# A minibinder against an FlhC family transcriptional regulator

The surface covered by the binder combines a helical face, where hydrophobic side chains lie among histidines, with a neighboring stretch of cysteine-bearing loops and short strands. It belongs to an FlhC family transcriptional regulator from Burkholderiaceae, and the sequence may represent a single domain. All structures and binding effects described here are computed, and none is measured.

Target: MREIALAEHLIRLGARLQLLEAETHLSRDRLIKLYKEVKGVSPPRGMLPFSPDWFMNARPNIHSSLFHSIYRHVGAHIAANEERSTLRSLMKSYELYLETVTMHGEEPVLSFTRAWTLPRFFDSGVLTLNACACCGGRFIAHADAQQTGFVCGLCKTA

Starting design, a 79-residue minibinder: NRIKKIIKIMKSMKKDFDKALKELEEFIKKGEFSKEELFIFFILLFNSNLSKYKIKKIISKISKYLSKDFIKRLIFFFN

In silico complex, binder last:
Amino acid sequence: MREIALAEHLIRLGARLQLLEAETHLSRDRLIKLYKEVKGVSPPRGMLPFSPDWFMNARPNIHSSLFHSIYRHVGAHIAANEERSTLRSLMKSYELYLETVTMHGEEPVLSFTRAWTLPRFFDSGVLTLNACACCGGRFIAHADAQQTGFVCGLCKTA
Amino acid sequence: NRIKKIIKIMKSMKKDFDKALKELEEFIKKGEFSKEELFIFFILLFNSNLSKYKIKKIISKISKYLSKDFIKRLIFFFN
């Protein structure tokens, strides 16, 4: 079944139950059982944090900005008319993000569920890419923050 | 202080590309990038506002100093 295989893949990427409910047609009870089958434990309880402020912390900013750049690259190569093209772009981008950080001996900071929330913040205009005053690179920032003096997570820790 | 030097060189790519590229090559000749330095370099390059042509020129100039795996990753994203 395509739906069960999709849900299993999302669970392996670390998707929270709220993501699984939003992106699949499976019932909550079925998702909980499937999660246990794949992970060996019940899905974590609790609300997802929805604050865009998390992306402003130094290491989250670095990792999320890298993910976003990968996501833009992947999106250029996936047909928009495919079923769940946005979700599949996110899944592929997250796998590339994990490969990239592990290649360099880095521990991933960005969870798949947080990566999944990121397009909504850009689409709503809450987050944008802004040029760092220090390095000139384009990193995630609050859209209504002052344009001058922005310092990205990379330069804050350098 | 190597990370700050990498940041400075990459920022100057916008102002004087040819000089900055020469500085980058000399910097990497003096000592191979650590895994942390490669990560930072990749992020700066990928999140730069440099043209695709300039990025390809950087890759071409420094490829002989970098691992095959890292070069394959750069080509995948910038080819």
């Amino acid at each position: 079944m395509r739906e069960i295989a999709l849900a299993e893949h999302l669970i392996r990427l670390g998707a929270r139950l709220q993501l699984l409910e939003a992106e699949t047609h499976l019932s909550r009870d079925r998702l909980i059982k499937l999660y246990k089958e794949v992970k060996g434990v019940s899905p974590p309880r609790g609300m997802l944090p929805f604050s865009p402020d998390w992306f402003m912390n130094a290491r989250p900013n670095i990792h999320s900005s890298l993910f976003h750049s990968i996501y833009r690259h992947v999106g250029a190569h996936i047909a928009a008319n495919e079923e769940r093209s946005t979700l599949r772009s996110l899944m592929k981008s997250y796998e590339l993000y994990l490969e990239t950080v592990t290649m360099h001996g880095e521990e991933p900071v960005l969870s798949f569920t947080r990566a999944w929330t990121l397009p909504r913040f850009f689409d709503s205009g809450v987050l944008t890419l802004n040029a760092c005053a220090c390095c000139g690179g384009r990193f995630i920032a609050h859209a209504d923050a002052q344009q001058t003096g922005f310092v990205c997570g990379l330069c804050k820790t350098a | 202080n190597r990370i700050k030097k990498i940041i400075k060189i990459m920022k100057s790519m916008k102002k004087d590309f040819d000089k900055a590229l020469k500085e980058l090559e000399e910097f990497i000749k003096k000592g191979e990038f650590s895994k942390e330095e490669l990560f930072i370099f990749f992020i700066l390059l990928f999140n730069s506002n440099l043209s695709k042509y300039k990025i390809k020129k950087i890759i071409s100039k420094i490829s002989k100093y970098l691992s095959k795996d890292f070069i394959k990753r750069l080509i995948f994203f910038f080819n």

Every substitution is in the binder, and each trial is built on and compared with the best design so far.

## The central helix and helix 1

Trial 1 makes L38H/F39S/L44M/N47D in helix 3, the binder's central helix. On the target, Leu38 grazes His104, Phe39 lies against Leu66, Val101, His104 and Glu106, and Leu44 meets Cys135 and Leu154. Asn47 hydrogen-bonds to target Ser69 and the Arg138 backbone. Should the binder carry these substitutions, its affinity is predicted to fall, so they are dropped. The binder shifts: His38 hydrogen-bonds to target Thr100 and His104, and Asp47 forms a salt bridge with target Arg72, but Ser39 makes only faint contact and Met44 none that persists. The new polar interactions apparently cannot replace the lost packing and Asn47 hydrogen bonds.

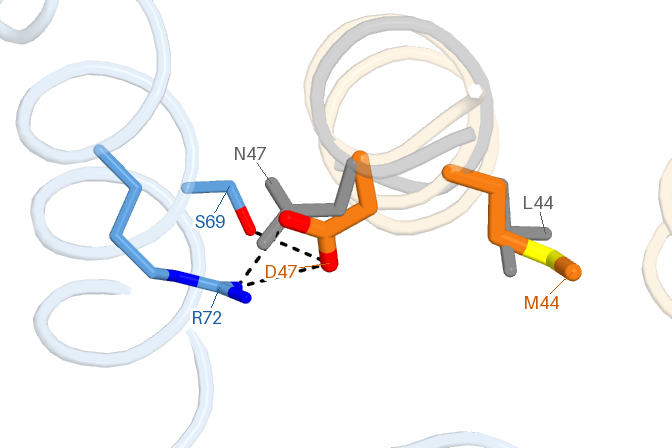
N47D and L44M near target Ser69 and Arg72, with the old binder laid onto the new pose (old side chains gray, new ones orange, target residues blue). These views use one predicted model apiece and draw its polar contacts as dashes; a bond that most other predictions lack is treated as absent in the text.

Trial 2 makes K11R/N49Q. Lys11, in helix 1, rests on target Cys134 and Cys135 and hydrogen-bonds to the Ala133 backbone, while loop residue Asn49 brushes target Arg138. The variant probably binds better, by prediction, and becomes the best design so far. Arg11 hydrogen-bonds to the backbone of both Ala133 and Cys134, and Gln49 settles against Arg138. A guanidinium group suits exposed carbonyls and glutamine reaches farther than asparagine, so either could contribute.

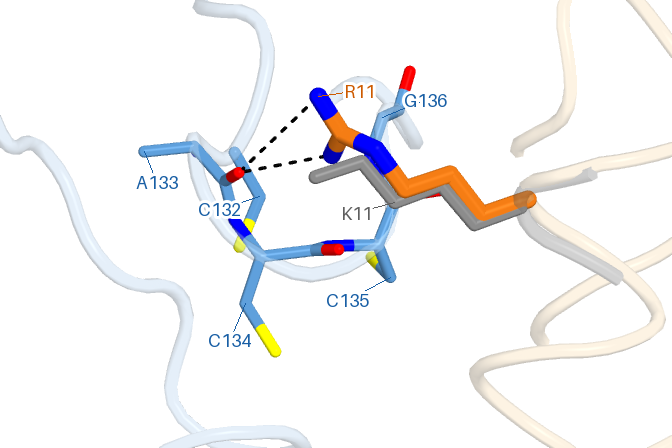
K11R beside the target segment from Cys132 to Gly136.

## Around target His104

Trial 3 introduces L38F where the leucine only grazes target His104. The modeled complex suggests that this loosens binding, and it is discarded. Phe38 makes fuller contact with His104, while binder Ile3 loses target Ala158. These contacts do not clearly explain the decline.

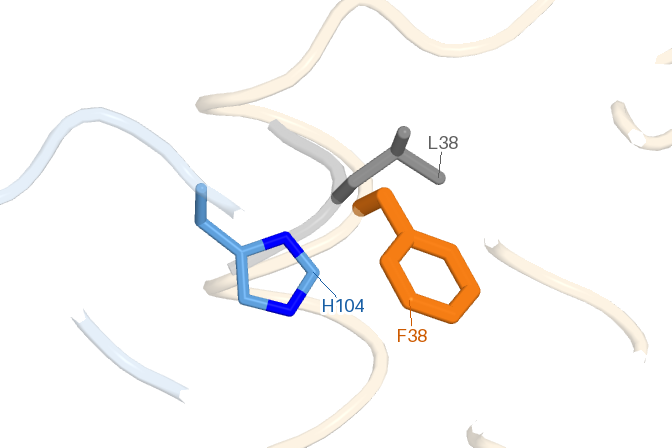
L38F next to target His104.

Trial 4 tests K35R in helix 3, where the lysine lies against target His104. Predicted affinity is sharply down, and Lys35 stays. Arg35 hydrogen-bonds to the target Met103 backbone in place of the His104 packing, and binder Arg73 loses its hydrogen bond to target Thr100. Although the charge is conserved, the guanidinium group may favor a geometry that disturbs this edge.

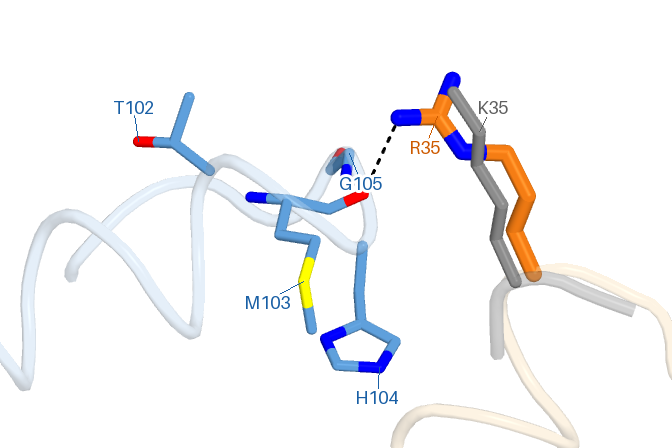
K35R with target Thr102, Met103, His104 and Gly105.

Trial 5 makes F70Y in helix 5, at another residue that leans on target His104. With this substitution, affinity is expected to hold steady, and it is not adopted. Tyr70 adds contact with target Met103 and a hydrogen bond to His104. That bond may merely repay the cost of removing water from the hydroxyl.

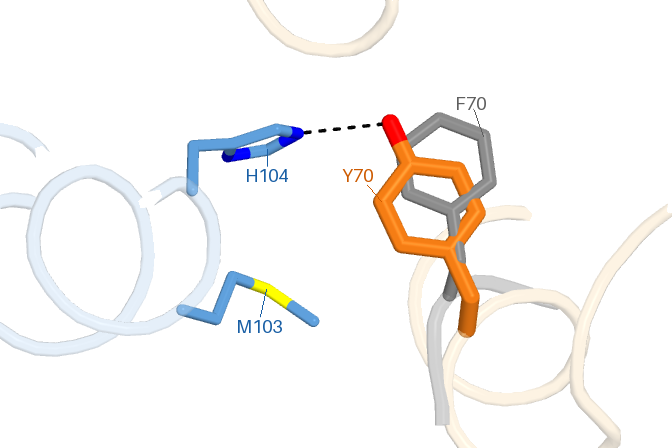
F70Y beside target Met103 and His104.

Trial 6 combines F39V/F70H. Both phenylalanines contact target His104, and Phe39 also spans target Leu66, Val101 and Glu106. The variant is predicted to bind far worse and is set aside. No reliable binding arrangement emerges, so new contacts cannot be assigned. Loss of hydrophobic bulk is a plausible cause, though neither substitution is isolated.

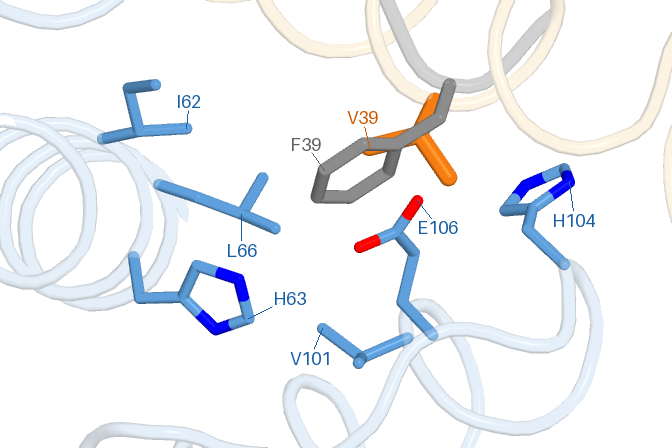
F39V with target Ile62, His63, Leu66, Val101, His104 and Glu106.

## The hydrophobic center and its polar rim

Trial 7 makes N1E/K35H/I43V/R73H. Asn1 has no lasting target contact, Lys35 lies on target His104, and Ile43 meets target Phe139. Binder Arg73 forms a salt bridge with target Glu99 and a hydrogen bond to Thr100. The model suggests essentially unchanged binding, and the set is not kept. Glu1 remains free and His35 makes only light contact, while Val43 reaches target Ile62, Phe139 and Leu154. Binder His73 retains the Thr100 bond without the salt bridge. Gains and losses may cancel.

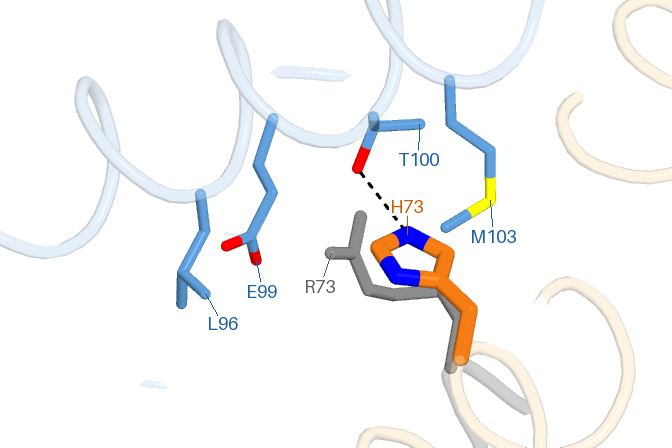
R73H near target Leu96, Glu99, Thr100 and Met103.

Trial 8 reverses a charge in helix 3 with E36K, at a position without steady target contact. Computed affinity is up, making this the best design so far. Lys36 only skims target Glu106, with no salt bridge. The likely benefit is electrostatic, since a positive side chain replaces a negative one near a target carboxylate.

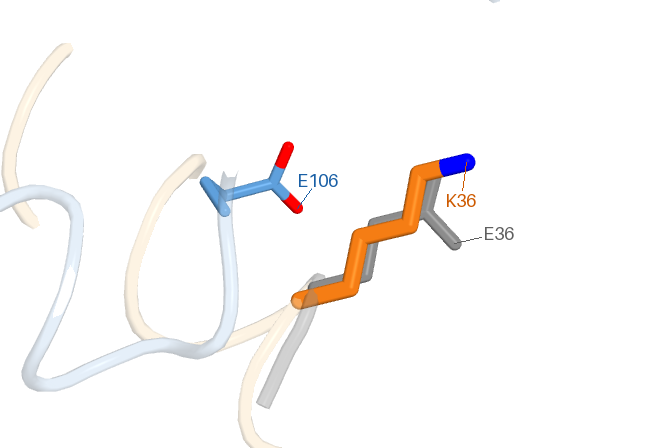
E36K near target Glu106.

Trial 9 makes I43V/F46L/S63K/F76Y. On the target, Ile43 contacts Phe139, Phe46 covers Ser69, Ile70 and His73, and Phe76 meets Leu96. Binder Ser63, in helix 4, has no stable partner. With these substitutions, affinity is predicted to rise, and all are carried forward. Val43 nests among target Ile62, Leu66, Phe139 and Leu154, Leu46 keeps only Ser69, Tyr76 adds target His73, and Lys63 stays clear. Binder Phe39 gains target Ile62 and His63, and Asn47 gains a hydrogen bond to the target Ser65 backbone. Smaller side chains may let helix 3 sit closer, but no single substitution can be credited.

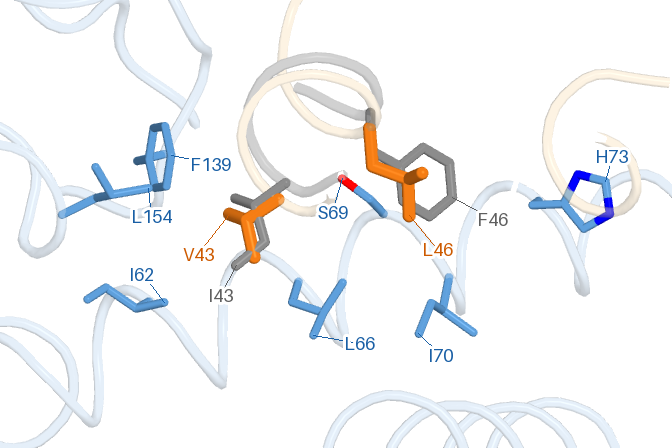
I43V and F46L among target Ile62, Leu66, Ser69, Ile70, His73, Phe139 and Leu154.

Trial 10 introduces D69E in helix 5, where the aspartate brushes target Met103. The variant is expected to bind about equally, so Asp69 remains. Glu69 rests more fully on Met103, but an extra methylene at the rim probably buries little surface.

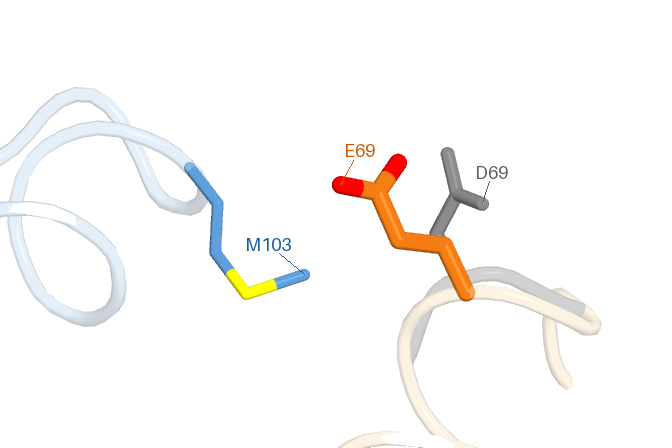
D69E beside target Met103.

## The patch around target Leu66 and its flanks

Trial 11 makes I7F/K14R/F39Y/V43A. In helix 1, Ile7 contacts target Cys135, Leu154 and Cys155, and Lys14 grazes target Gly136. Phe39 and Val43 share target Ile62 and Leu66. The modeling suggests much looser binding, and the set is rejected. The binder's placement is too uncertain to read contacts from. Crowding at position 7 or 39, or a cavity at 43, could be responsible.

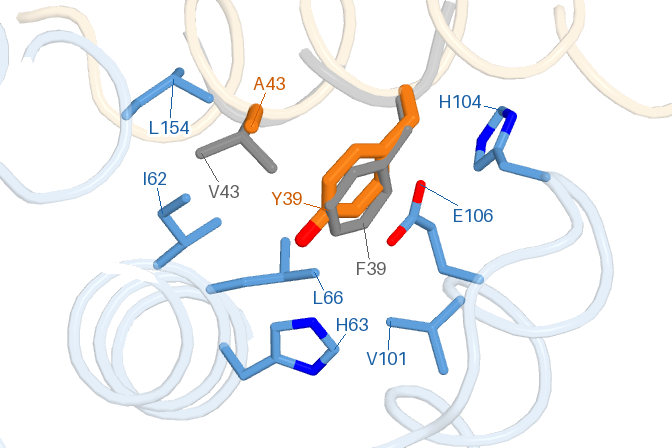
F39Y and V43A with target Ile62, His63, Leu66, Val101, His104, Glu106 and Leu154.

Trial 12 tests K4I/F39Y/Y76S/F77N. On the target, Lys4 touches Ala158, Phe39 fills the patch around Leu66, and Tyr76 and Phe77 lie against His73 and Leu96, with Phe77 also reaching Ile70. Predicted affinity drops steeply, and nothing is retained. Ile4 and Ser76 make no steady contact, and Asn77 scarcely reaches target His73. Tyr39 hydrogen-bonds to target His63 but leaves Ile62 and Leu66. Removing the aromatic cover that helix 5 provides probably accounts for part of the loss.

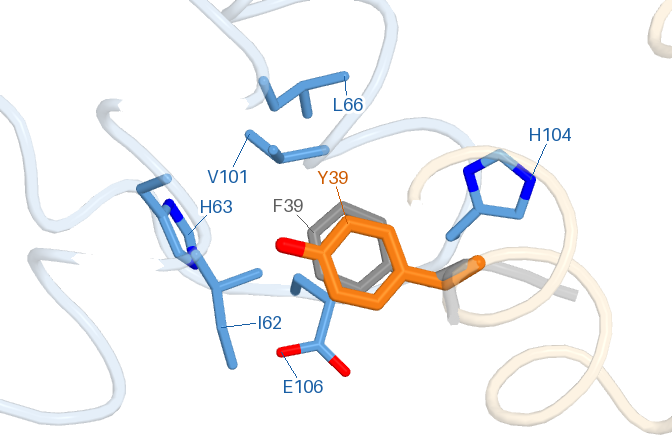
F39Y with target Ile62, His63, Leu66, Val101, His104 and Glu106.

Trial 13 makes K36A/F39Y/F42L/D69L. Lys36 skims target Glu106, Phe39 and Phe42 both contact target Leu66, Phe42 also meets target Thr100, and Asp69 brushes target Met103. Should the binder carry this set, its modeled affinity falls, so the best design so far stands. Tyr39 keeps most of its packing and bonds to target His63, and Leu69 rests on Met103. However, Ala36 lacks the charge, and both Leu42 and Val43 lose Leu66. Poorer coverage of that leucine may contribute.

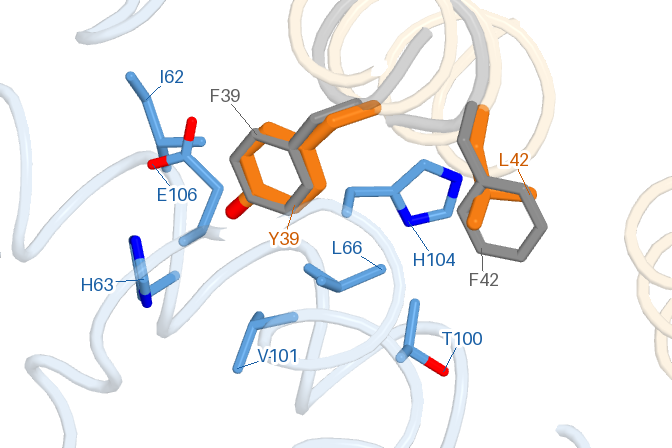
F39Y and F42L with target Ile62, His63, Leu66, Thr100, Val101, His104 and Glu106.

Trial 14 pairs L38F/F70Y, where Leu38 lightly touches target His104 and Phe70 leans on it. The variant is predicted to bind worse and is not kept. Both new rings contact His104, and Tyr70 also meets target Met103, but binder Phe39 loses target His63 and Asn47 loses its bond to target Ser65. Given the earlier single substitutions, Phe38 is the likelier cause.

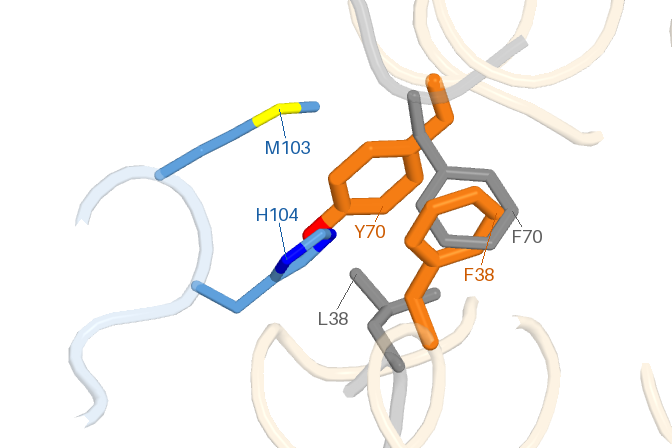
F70Y and L38F beside target Met103 and His104.

Trial 15 makes K36H/F39K/F42N/L46A along helix 3. Lys36 sits near target Glu106, Phe39 and Phe42 cover target Leu66, and Leu46 contacts target Ser69. The computation points to far looser binding, and the set is discarded. It yields no dependable complex. Charged and polar side chains are presumably poor replacements for rings over a hydrophobic patch.

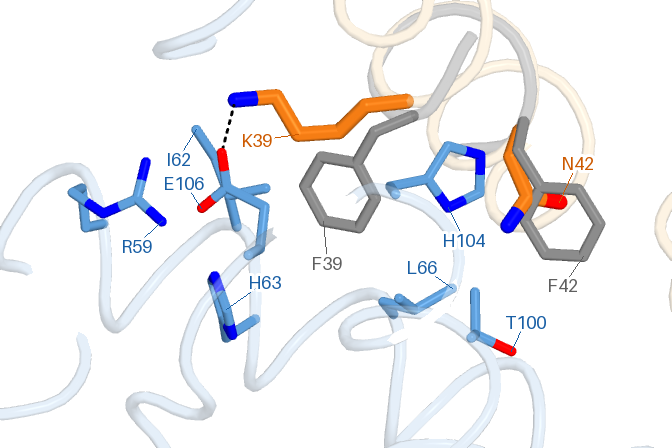
F39K and F42N with target Arg59, Ile62, His63, Leu66, Thr100, His104 and Glu106.

## Helix 4

Trial 16 introduces Y53E at a position with no persistent target contact. Predicted affinity is about level, and Tyr53 stays. Glu53 likewise finds no partner, consistent with a position outside the interface.

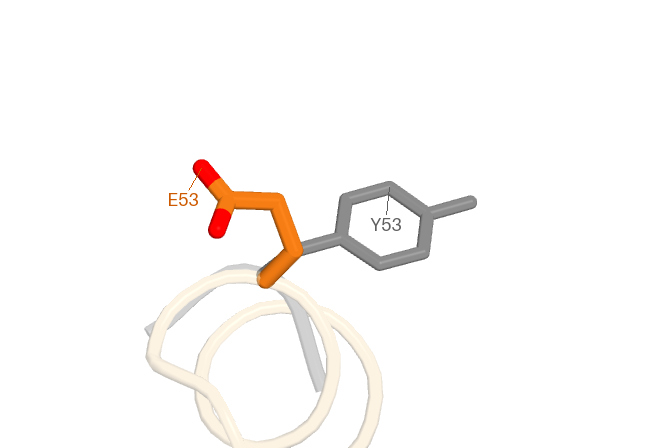
Y53E, with no target residue close enough to be drawn.

## The resulting interface

The best design overall comes from trial 9 and carries K11R/E36K/I43V/F46L/N49Q/S63K/F76Y. It is predicted to bind far better than the starting design, with a confidently modeled interface.

Final design: NRIKKIIKIMRSMKKDFDKALKELEEFIKKGEFSKKELFIFFVLLLNSQLSKYKIKKIISKIKKYLSKDFIKRLIYFFN

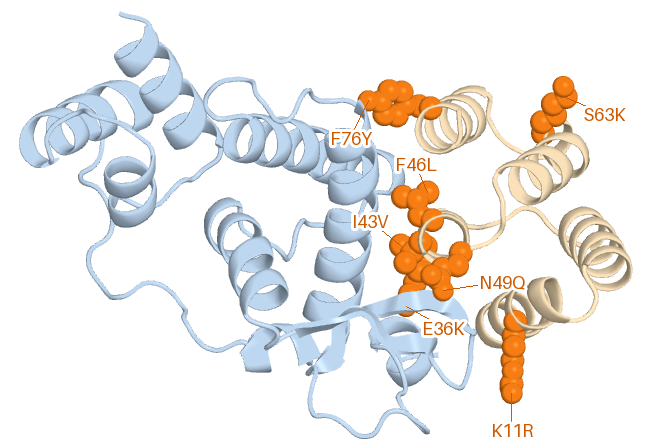
The final complex, with the target pale blue, the binder pale orange and side chains that differ from the start as orange spheres.

The predictions favor a hydrophobic face on helix 3. Phe39 and Phe42 cover target Leu66, Val43 fits among target Ile62, Leu66, Phe139 and Leu154, and Ile40 and Leu44 meet Leu154. Leucine suffices at position 46 in this setting. The neutral amide of Asn47 ties target Ser69 to the Ser65 and Arg138 backbones, with Gln49 alongside Arg138.

On the flanks, the favored design places Ile7 and Arg11 against the target's cysteine-bearing loop, and aromatic residues at 76 and 77 over target His73 and Leu96. It keeps Lys35 and Phe70 on target His104, a positive charge at 36 near target Glu106, and a hydrogen-bonding side chain at 73 for target Thr100.

The predictions argue against arginine at 35 and phenylalanine at 38. Every variant that replaces Phe39, even with tyrosine, or shrinks Phe42 is also predicted to bind worse, although always in company with other substitutions. An added hydrogen bond or contact at the rim is not enough to expect a gain, especially when central packing is lost.